# A nanobody against Bacillus acyl carrier protein

The starting design is a 115-residue nanobody (VHH) that sits across helices and loops of its target, a Bacillus acyl carrier protein. All that is said here about structures and binding comes from computation, not measurement.

Target sequence: MEDSLSKAVLDIISSFDGVNIGSEQVDFNKQLINYGVDSITFIKIIVKIENEFKIEIDDSVLNQNSLSTIQNIVKYLKNNVHEGRI

Starting design: EVQLVESGGGLVQTGDSLRLSCAASGSLSSSFIGAWFRQAPGKQRELVARVFGNGALDYADFAKVRFTISRDTAKQTVYLQMSSLRPEDTAVYYCAVETNGRDYWGQGTQVTVSS

Modelled complex:
Amino acid sequence: MEDSLSKAVLDIISSFDGVNIGSEQVDFNKQLINYGVDSITFIKIIVKIENEFKIEIDDSVLNQNSLSTIQNIVKYLKNNVHEGRI
Amino acid sequence: EVQLVESGGGLVQTGDSLRLSCAASGSLSSSFIGAWFRQAPGKQRELVARVFGNGALDYADFAKVRFTISRDTAKQTVYLQMSSLRPEDTAVYYCAVETNGRDYWGQGTQVTVSS
């Protein structure tokens, strides 16, 4: 049960070697490290999200470790709508 | 320089459908972000729907069921199909595009839904 945004994020994350997301019910609140996402893979995921979605994720957001679950990433993408910015 | 021209707005009745179009002059990347916002009198401008560079879609809760955003990259056009319109959908609808790190906004098109 995924909308277009969640599916796109999932597809990106699961495309990386060593990432162990099953094909059935996915726990969007599980920590990415527990899916096999180490610090290097995490940065690669962020870069791929930026490139595919055509957005820029602020370093301050990354430094707060606030994108540690699939759900956090999806929420960030939805909440990254600001006055005068799309 | 990119300029956006909205069309398709107007006066309709409750339950009607409308299709808004937003055509760009000037060159957009093939992965431009497209969006529709709306602003009703006395309210803040709010997102209706957005299509990201990779084609992923984002809808406001009020729009999820009744509205559909789409993008034709070859025609450099963004659409908003609105169905089952209600008086509370009355607003100025603004098209917006992000391409190559820059945001562009249309002048807006009025949609008025009478009861």

Numbering runs sequentially along each chain, without an antibody scheme. In the binder's CDR2 loop, Gly53 and Asn54 pair backbone to backbone with target Phe53 and Glu52. Binder Phe52 and Ala56 cover a hydrophobic patch around target Leu5 and Phe53, binder Asp58 forms a salt bridge with target Lys78, and binder Arg50 hydrogen-bonds to the target backbone at Leu77 and Ile86. CDR1 rests against target Lys54, while CDR3 and framework residues gather around Ile86, the end of the target's tail.

Each step makes substitutions in the best design so far and is judged against it.

## The CDR2 loop and its neighbours

Step 1. What does S31D/D58F do to the starting design?

Prediction: It greatly underperforms in silico. Binder Ser31 originally touches target Lys54 and binder Asp58 pairs with target Lys78, but the variant cannot be placed reliably. Phenylalanine cannot form that salt bridge, a plausible cost, though neither substitution is tested alone.

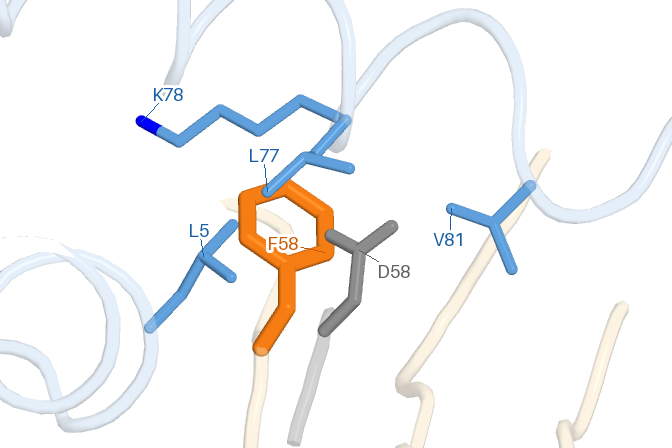
D58F near target Leu5, Leu77, Lys78 and Val81, with the old side chain gray, the new one orange and target residues blue. These views use one predicted model apiece and draw its polar contacts as dashes; a bond that most other predictions lack is treated as absent in the text.

Step 2. How does the loop take G53H/N54V?

Prediction: The pair is expected to destabilize the complex severely, and no dependable arrangement emerges. Both original residues bond to the target through their backbones. Glycine and asparagine can adopt turn geometries that most residues resist, so the replacements may distort the loop.

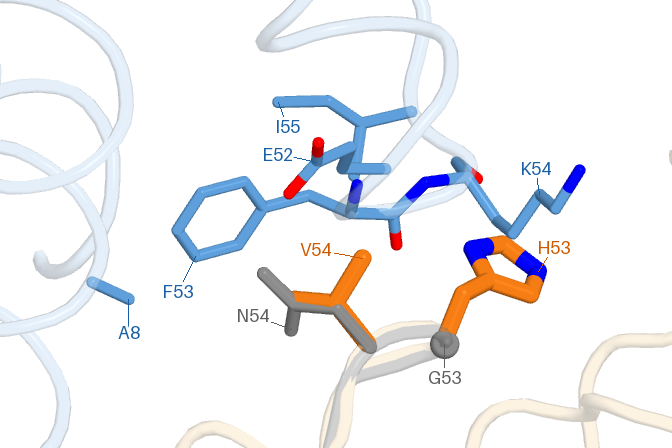
G53H/N54V overlaid on the earlier pose, beside target Glu52, Phe53 and Lys54.

Step 3. What about two aromatic rings, N54Y/D58W?

Prediction: This is modelled as very harmful, with the binder's position uncertain. Binder Asn54 fits against target Glu52 and Phe53, where tyrosine may be too large, and tryptophan offers target Lys78 no opposite charge.

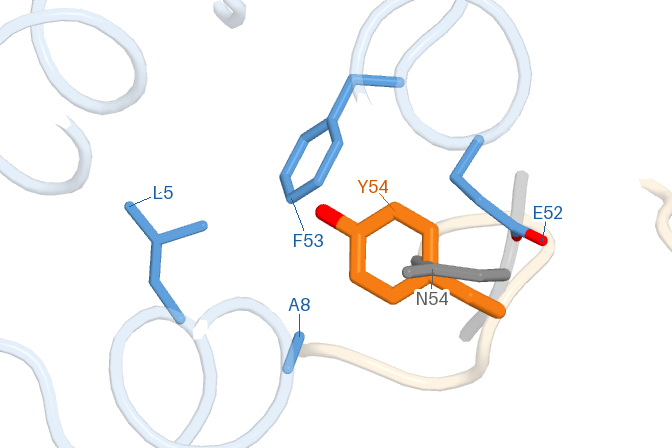
N54Y with target Leu5, Ala8, Glu52 and Phe53.

Step 4. And if the substitutions are G53T/D58R?

Prediction: The variant underperforms by a wide margin in silico and has no trustworthy placement. Arginine could repel target Lys78, which aspartate attracts, and branched threonine could strain the backbone pairing with target Phe53.

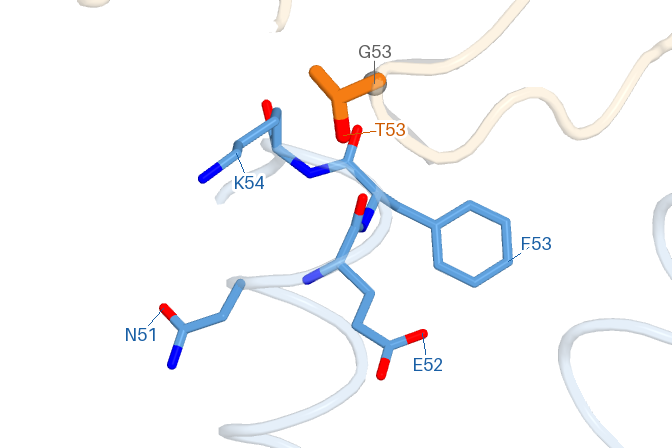
G53T overlaid on the earlier pose, near target Asn51, Glu52, Phe53 and Lys54.

## Around the target's two ends

Step 5. What comes of shortening two side chains with L57A/E98D?

Prediction: The change is computed to be harmful, though less so than the earlier ones. Binder Ala57 keeps the hydrogen bond from its backbone to target Ser4 but loses leucine's packing there. Binder Asp98 still touches target Ile86. The lost packing is visible, but need not be the cause.

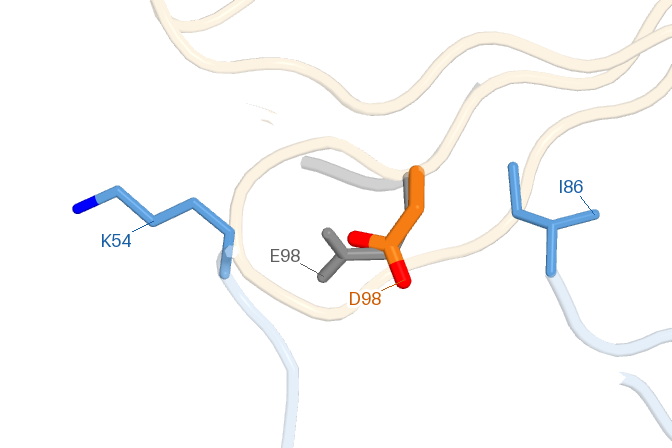
E98D with target Lys54 and Ile86.

Step 6. How do the more hydrophobic residues of S31W/E98M fare?

Prediction: They are expected to destabilize the complex greatly. The original residues lie against target Lys54 and Ile86, respectively, and the new contacts cannot be assigned. Tryptophan may crowd a site that serine fits.

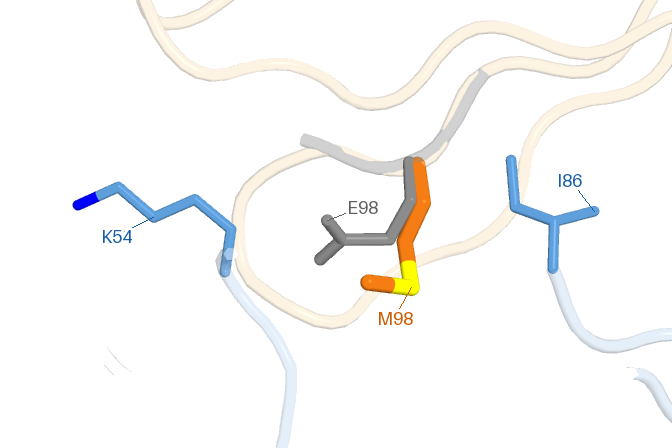
E98M overlaid on the earlier pose, with target Lys54 and Ile86.

Step 7. What happens when two alanines grow, in A35L/A56V?

Prediction: In silico, the design underperforms badly and finds no convincing fit. Binder Ala35 only grazes target Ile86, while binder Ala56 sits against target Leu5 and Phe53. These neighbours are hydrophobic, but one or both sites may lack room for more.

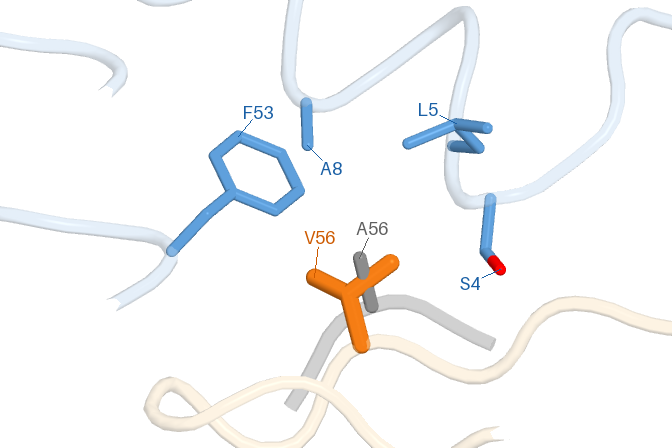
A56V among target Ser4, Leu5, Ala8 and Phe53.

Step 8. Where does N54V/D58L lead?

Prediction: Strong destabilization is expected, with the geometry unresolved. Valine may disturb the backbone bond to target Glu52. Leucine resembles aspartate in shape but lacks the charge that pairs with target Lys78.

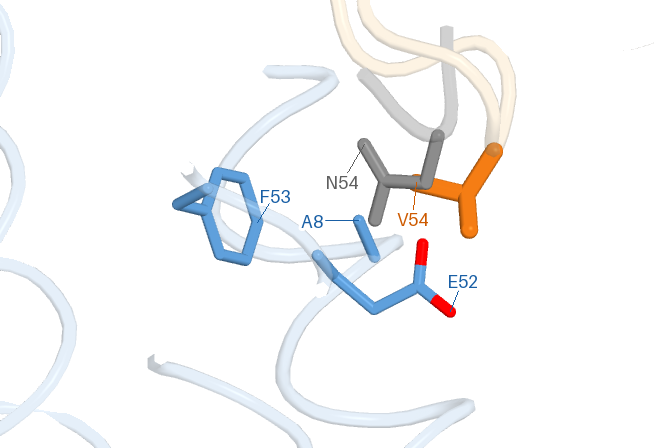
N54V beside target Ala8, Glu52 and Phe53.

Step 9. What of the small polar substitutions G53S/D58N?

Prediction: These too are modelled as very harmful, and no reliable complex results. Serine adds little bulk beside target Phe53, and asparagine mainly removes the charge facing target Lys78. This suggests that glycine's flexibility, aspartate's charge, or both are hard to replace.

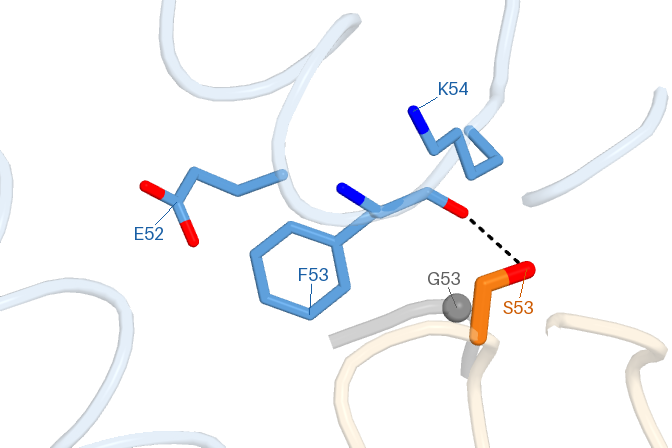
G53S near target Glu52, Phe53 and Lys54.

Step 10. How does S31R/F52V compare?

Prediction: It underperforms heavily in silico, leaving its contacts unknown. Arginine puts positive charge where serine meets target Lys54. Valine has much less reach than binder Phe52, which spans target Leu5, Phe53, Ile55 and Leu77. Either could be responsible.

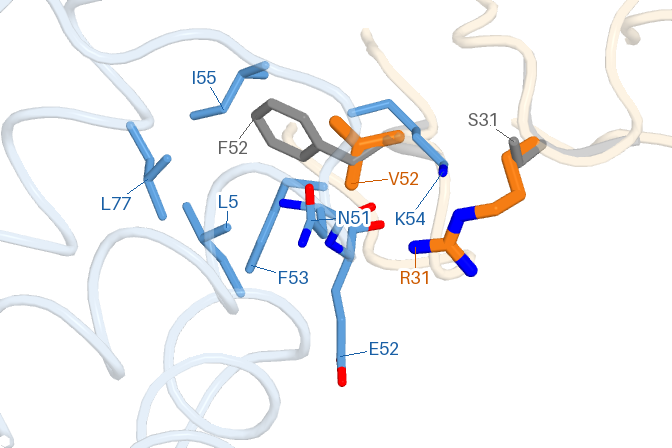
S31R/F52V overlaid on the earlier pose, with target Leu5, Phe53, Lys54, Ile55 and Leu77.

Step 11. What is the effect of L57T/E98K?

Prediction: The pair is expected to stabilize the complex, and it becomes the best design so far. Binder Thr57 keeps its backbone bond to target Ser4 without leucine's packing, and binder Lys98 lies against target Ile86 as glutamate does. Step 5 shows the same pattern with the opposite outcome, so these contacts do not explain the gain.

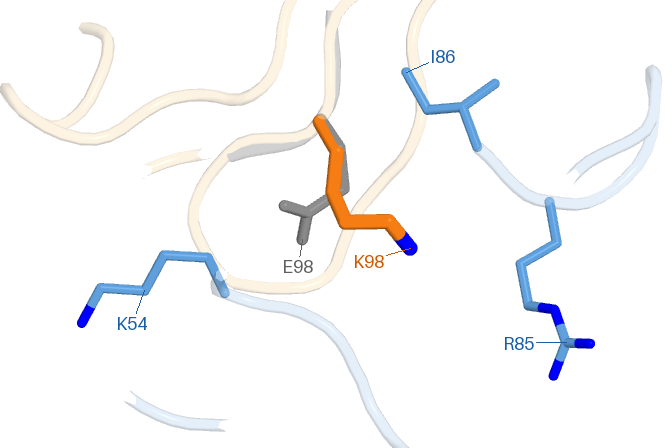
E98K with target Lys54, Arg85 and Ile86.

## The target's tail and the Lys54 edge

Step 12. With L57T/E98K carried forward, what does R50L/D103Y do?

Prediction: It is computed to be very harmful. Beforehand, binder Arg50 bonds to the target backbone at Leu77, Asn80 and Ile86, and binder Asp103 to that of Ile86. The variant sits differently, with its Leu50 on target Ile40 and Ile43 and its Tyr103 against target Val47 and Glu50, hydrogen-bonding to the latter. Losing the polar anchors may release the tail.

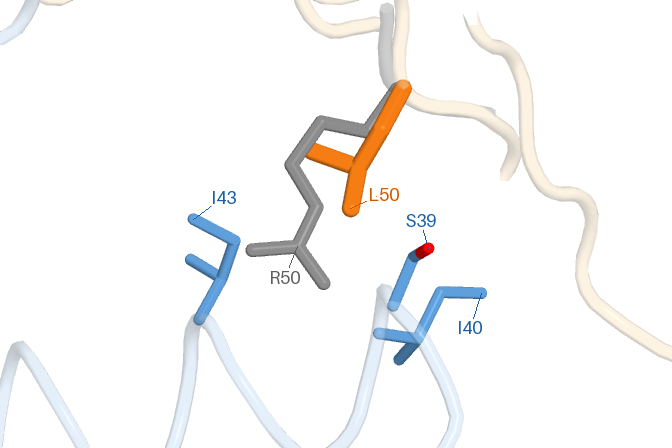
R50L near target Ser39, Ile40 and Ile43, with the earlier binder overlaid on the variant's pose.

Step 13. How does CDR1 respond to S31L/I33V?

Prediction: A large destabilization is expected, and the binder has no clear position. Both original residues touch target Lys54. Leucine may suit that charged neighbour poorly, and the shorter valine may lose contact with its hydrocarbon stem.

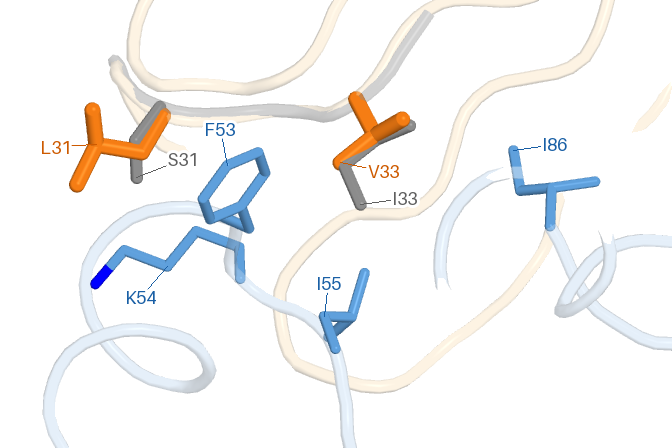
S31L/I33V overlaid on the earlier pose, with target Phe53, Lys54, Ile55 and Ile86.

Step 14. What if one side chain goes and another grows, in I33G/D58Y?

Prediction: The variant underperforms drastically in silico, without a credible placement. Glycine has no side chain to rest on target Lys54. Binder Asp58 here touches target Leu5 and Lys78, and tyrosine cannot reproduce its salt bridge to the lysine.

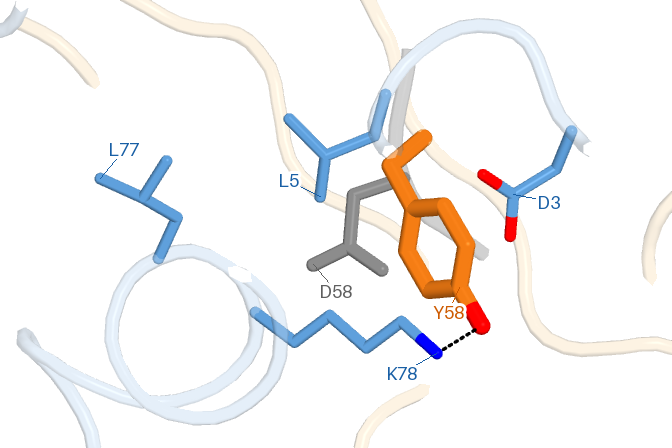
D58Y among target Asp3, Leu5, Leu77 and Lys78.

Step 15. What follows from G53R/D103T?

Prediction: The pair is modelled as highly harmful, and its contacts remain undetermined. The glycine that pairs with target Phe53 is again replaced, while threonine may not preserve the bond from binder Asp103 to the backbone of target Ile86.

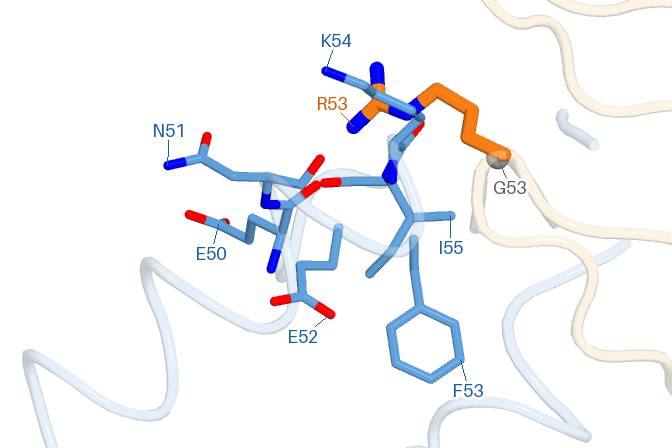
G53R overlaid on the earlier pose, along target Glu50 through Ile55.

Step 16. How does the design fare with S31D/F52L?

Prediction: It outperforms the best design so far in silico, and both substitutions are kept. Binder Asp31 retains serine's contact with target Lys54 and adds a salt bridge. Binder Leu52 touches only target Phe53, giving up target Leu5 and Ile55. Elsewhere, binder Thr57 gains hydrogen bonds to target Ser4, while binder Arg50 loses its bond to target Asn80 and binder Asp58 its packing against target Lys78.

The new polar contacts may outweigh the losses. S31D also appears in step 1, which points suspicion there toward D58F, although the backgrounds differ.

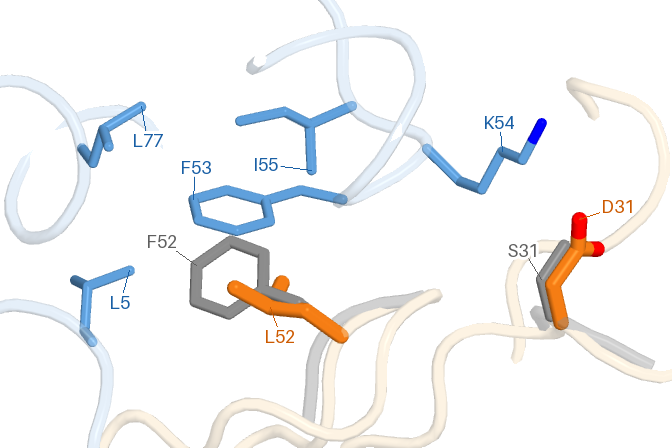
S31D/F52L with target Leu5, Phe53, Lys54, Ile55 and Leu77.

## Along the target's terminal loops

Step 17. What does Y59L/D103E do on that background?

Prediction: It is expected to be helpful, and it becomes the best design so far. Binder Glu103 extends aspartate's hydrogen bonding from the backbone of target Ile86 to that of Gly84 and Arg85 too, plausibly through its longer reach. Binder Ile33 also regains contact with target Ile86.

Binder Leu59 keeps tyrosine's contact with target Asp3 and its backbone bond to target Lys78, adding one to Asp3. It leaves target Met1 and Glu2, and binder Lys64, Phe67 and Thr68 also let go of that methionine. Neither substitution can be credited alone.

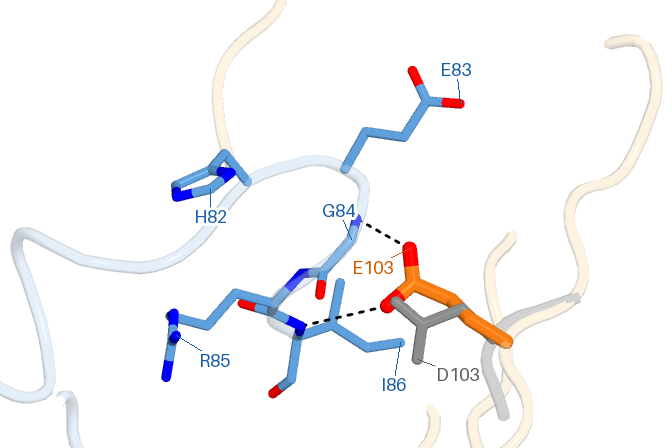
D103E along target His82 through Ile86.

Step 18. How are the aromatic residues of I33Y/R50F received?

Prediction: They are expected to destabilize the complex sharply, and no well-defined fit appears. Tyrosine may crowd the space binder Ile33 fills by target Lys54 and Ile86. Phenylalanine cannot supply arginine's hydrogen bonds to the target backbone at Leu77 and Ile86.

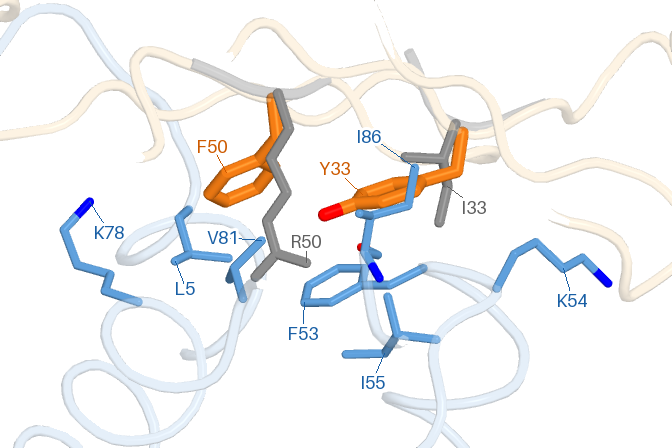
I33Y/R50F overlaid on the earlier pose, with target Lys54, Lys78, Val81 and Ile86.

Step 19. And R50F/L59Y, which restores the earlier tyrosine?

Prediction: This greatly underperforms in silico. The binder shifts, its Phe50 meeting target Ser39, Ile40 and Ile43 instead of Leu77, Val81 and Ile86. Binder Tyr59 merely brushes target Ile40, without leucine's backbone bonds to target Asp3 and Lys78. As in step 12, a displaced binder accompanies the loss of its Arg50, suggesting that this residue helps select the site.

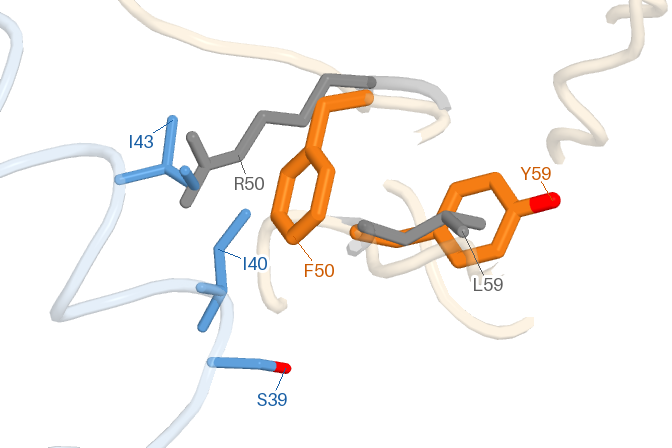
R50F/L59Y near target Ser39, Ile40 and Ile43, with the earlier binder overlaid on the variant's pose.

## The interface as a whole

The best design overall comes from step 17. It carries S31D/F52L/L57T/Y59L/E98K/D103E, far outperforms the start in silico, and has a confidently predicted interface.

Final design: EVQLVESGGGLVQTGDSLRLSCAASGSLSSDFIGAWFRQAPGKQRELVARVLGNGATDLADFAKVRFTISRDTAKQTVYLQMSSLRPEDTAVYYCAVKTNGREYWGQGTQVTVSS

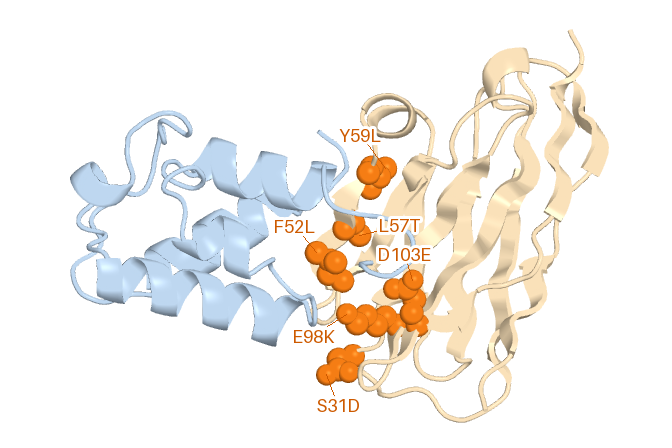
The whole final complex, with the target pale blue, the binder pale orange and side chains that differ from the start as orange spheres.

What does this target want from a binder? The predictions favor keeping binder Arg50 to bond with the target backbone, binder Asp58 to pair with target Lys78, and binder Gly53 and Asn54 to match the backbone of target Phe53 and Glu52. Every variant replacing one of them does far worse in silico, though always with two substitutions at once.

Around that core, they favor an acidic binder Asp31 and a hydrophobic Ile33 facing target Lys54, binder Leu52 against target Phe53, and a hydrogen-bonding binder Thr57 at target Ser4, with binder Leu59 beside target Asp3. The target's tail is held by the long, acidic binder Glu103, while binder Phe37 and Lys98 lie against its final residue.

The predictions argue against trading the charged anchors for hydrophobic residues or giving binder position 53 a side chain. More tentatively, they disfavor large hydrophobic or positive residues at binder position 31, a change of size at 33, and added bulk at 35 and 56. The favored binder complements the target's lysines and exposed backbone, with moderately sized hydrophobic side chains in between.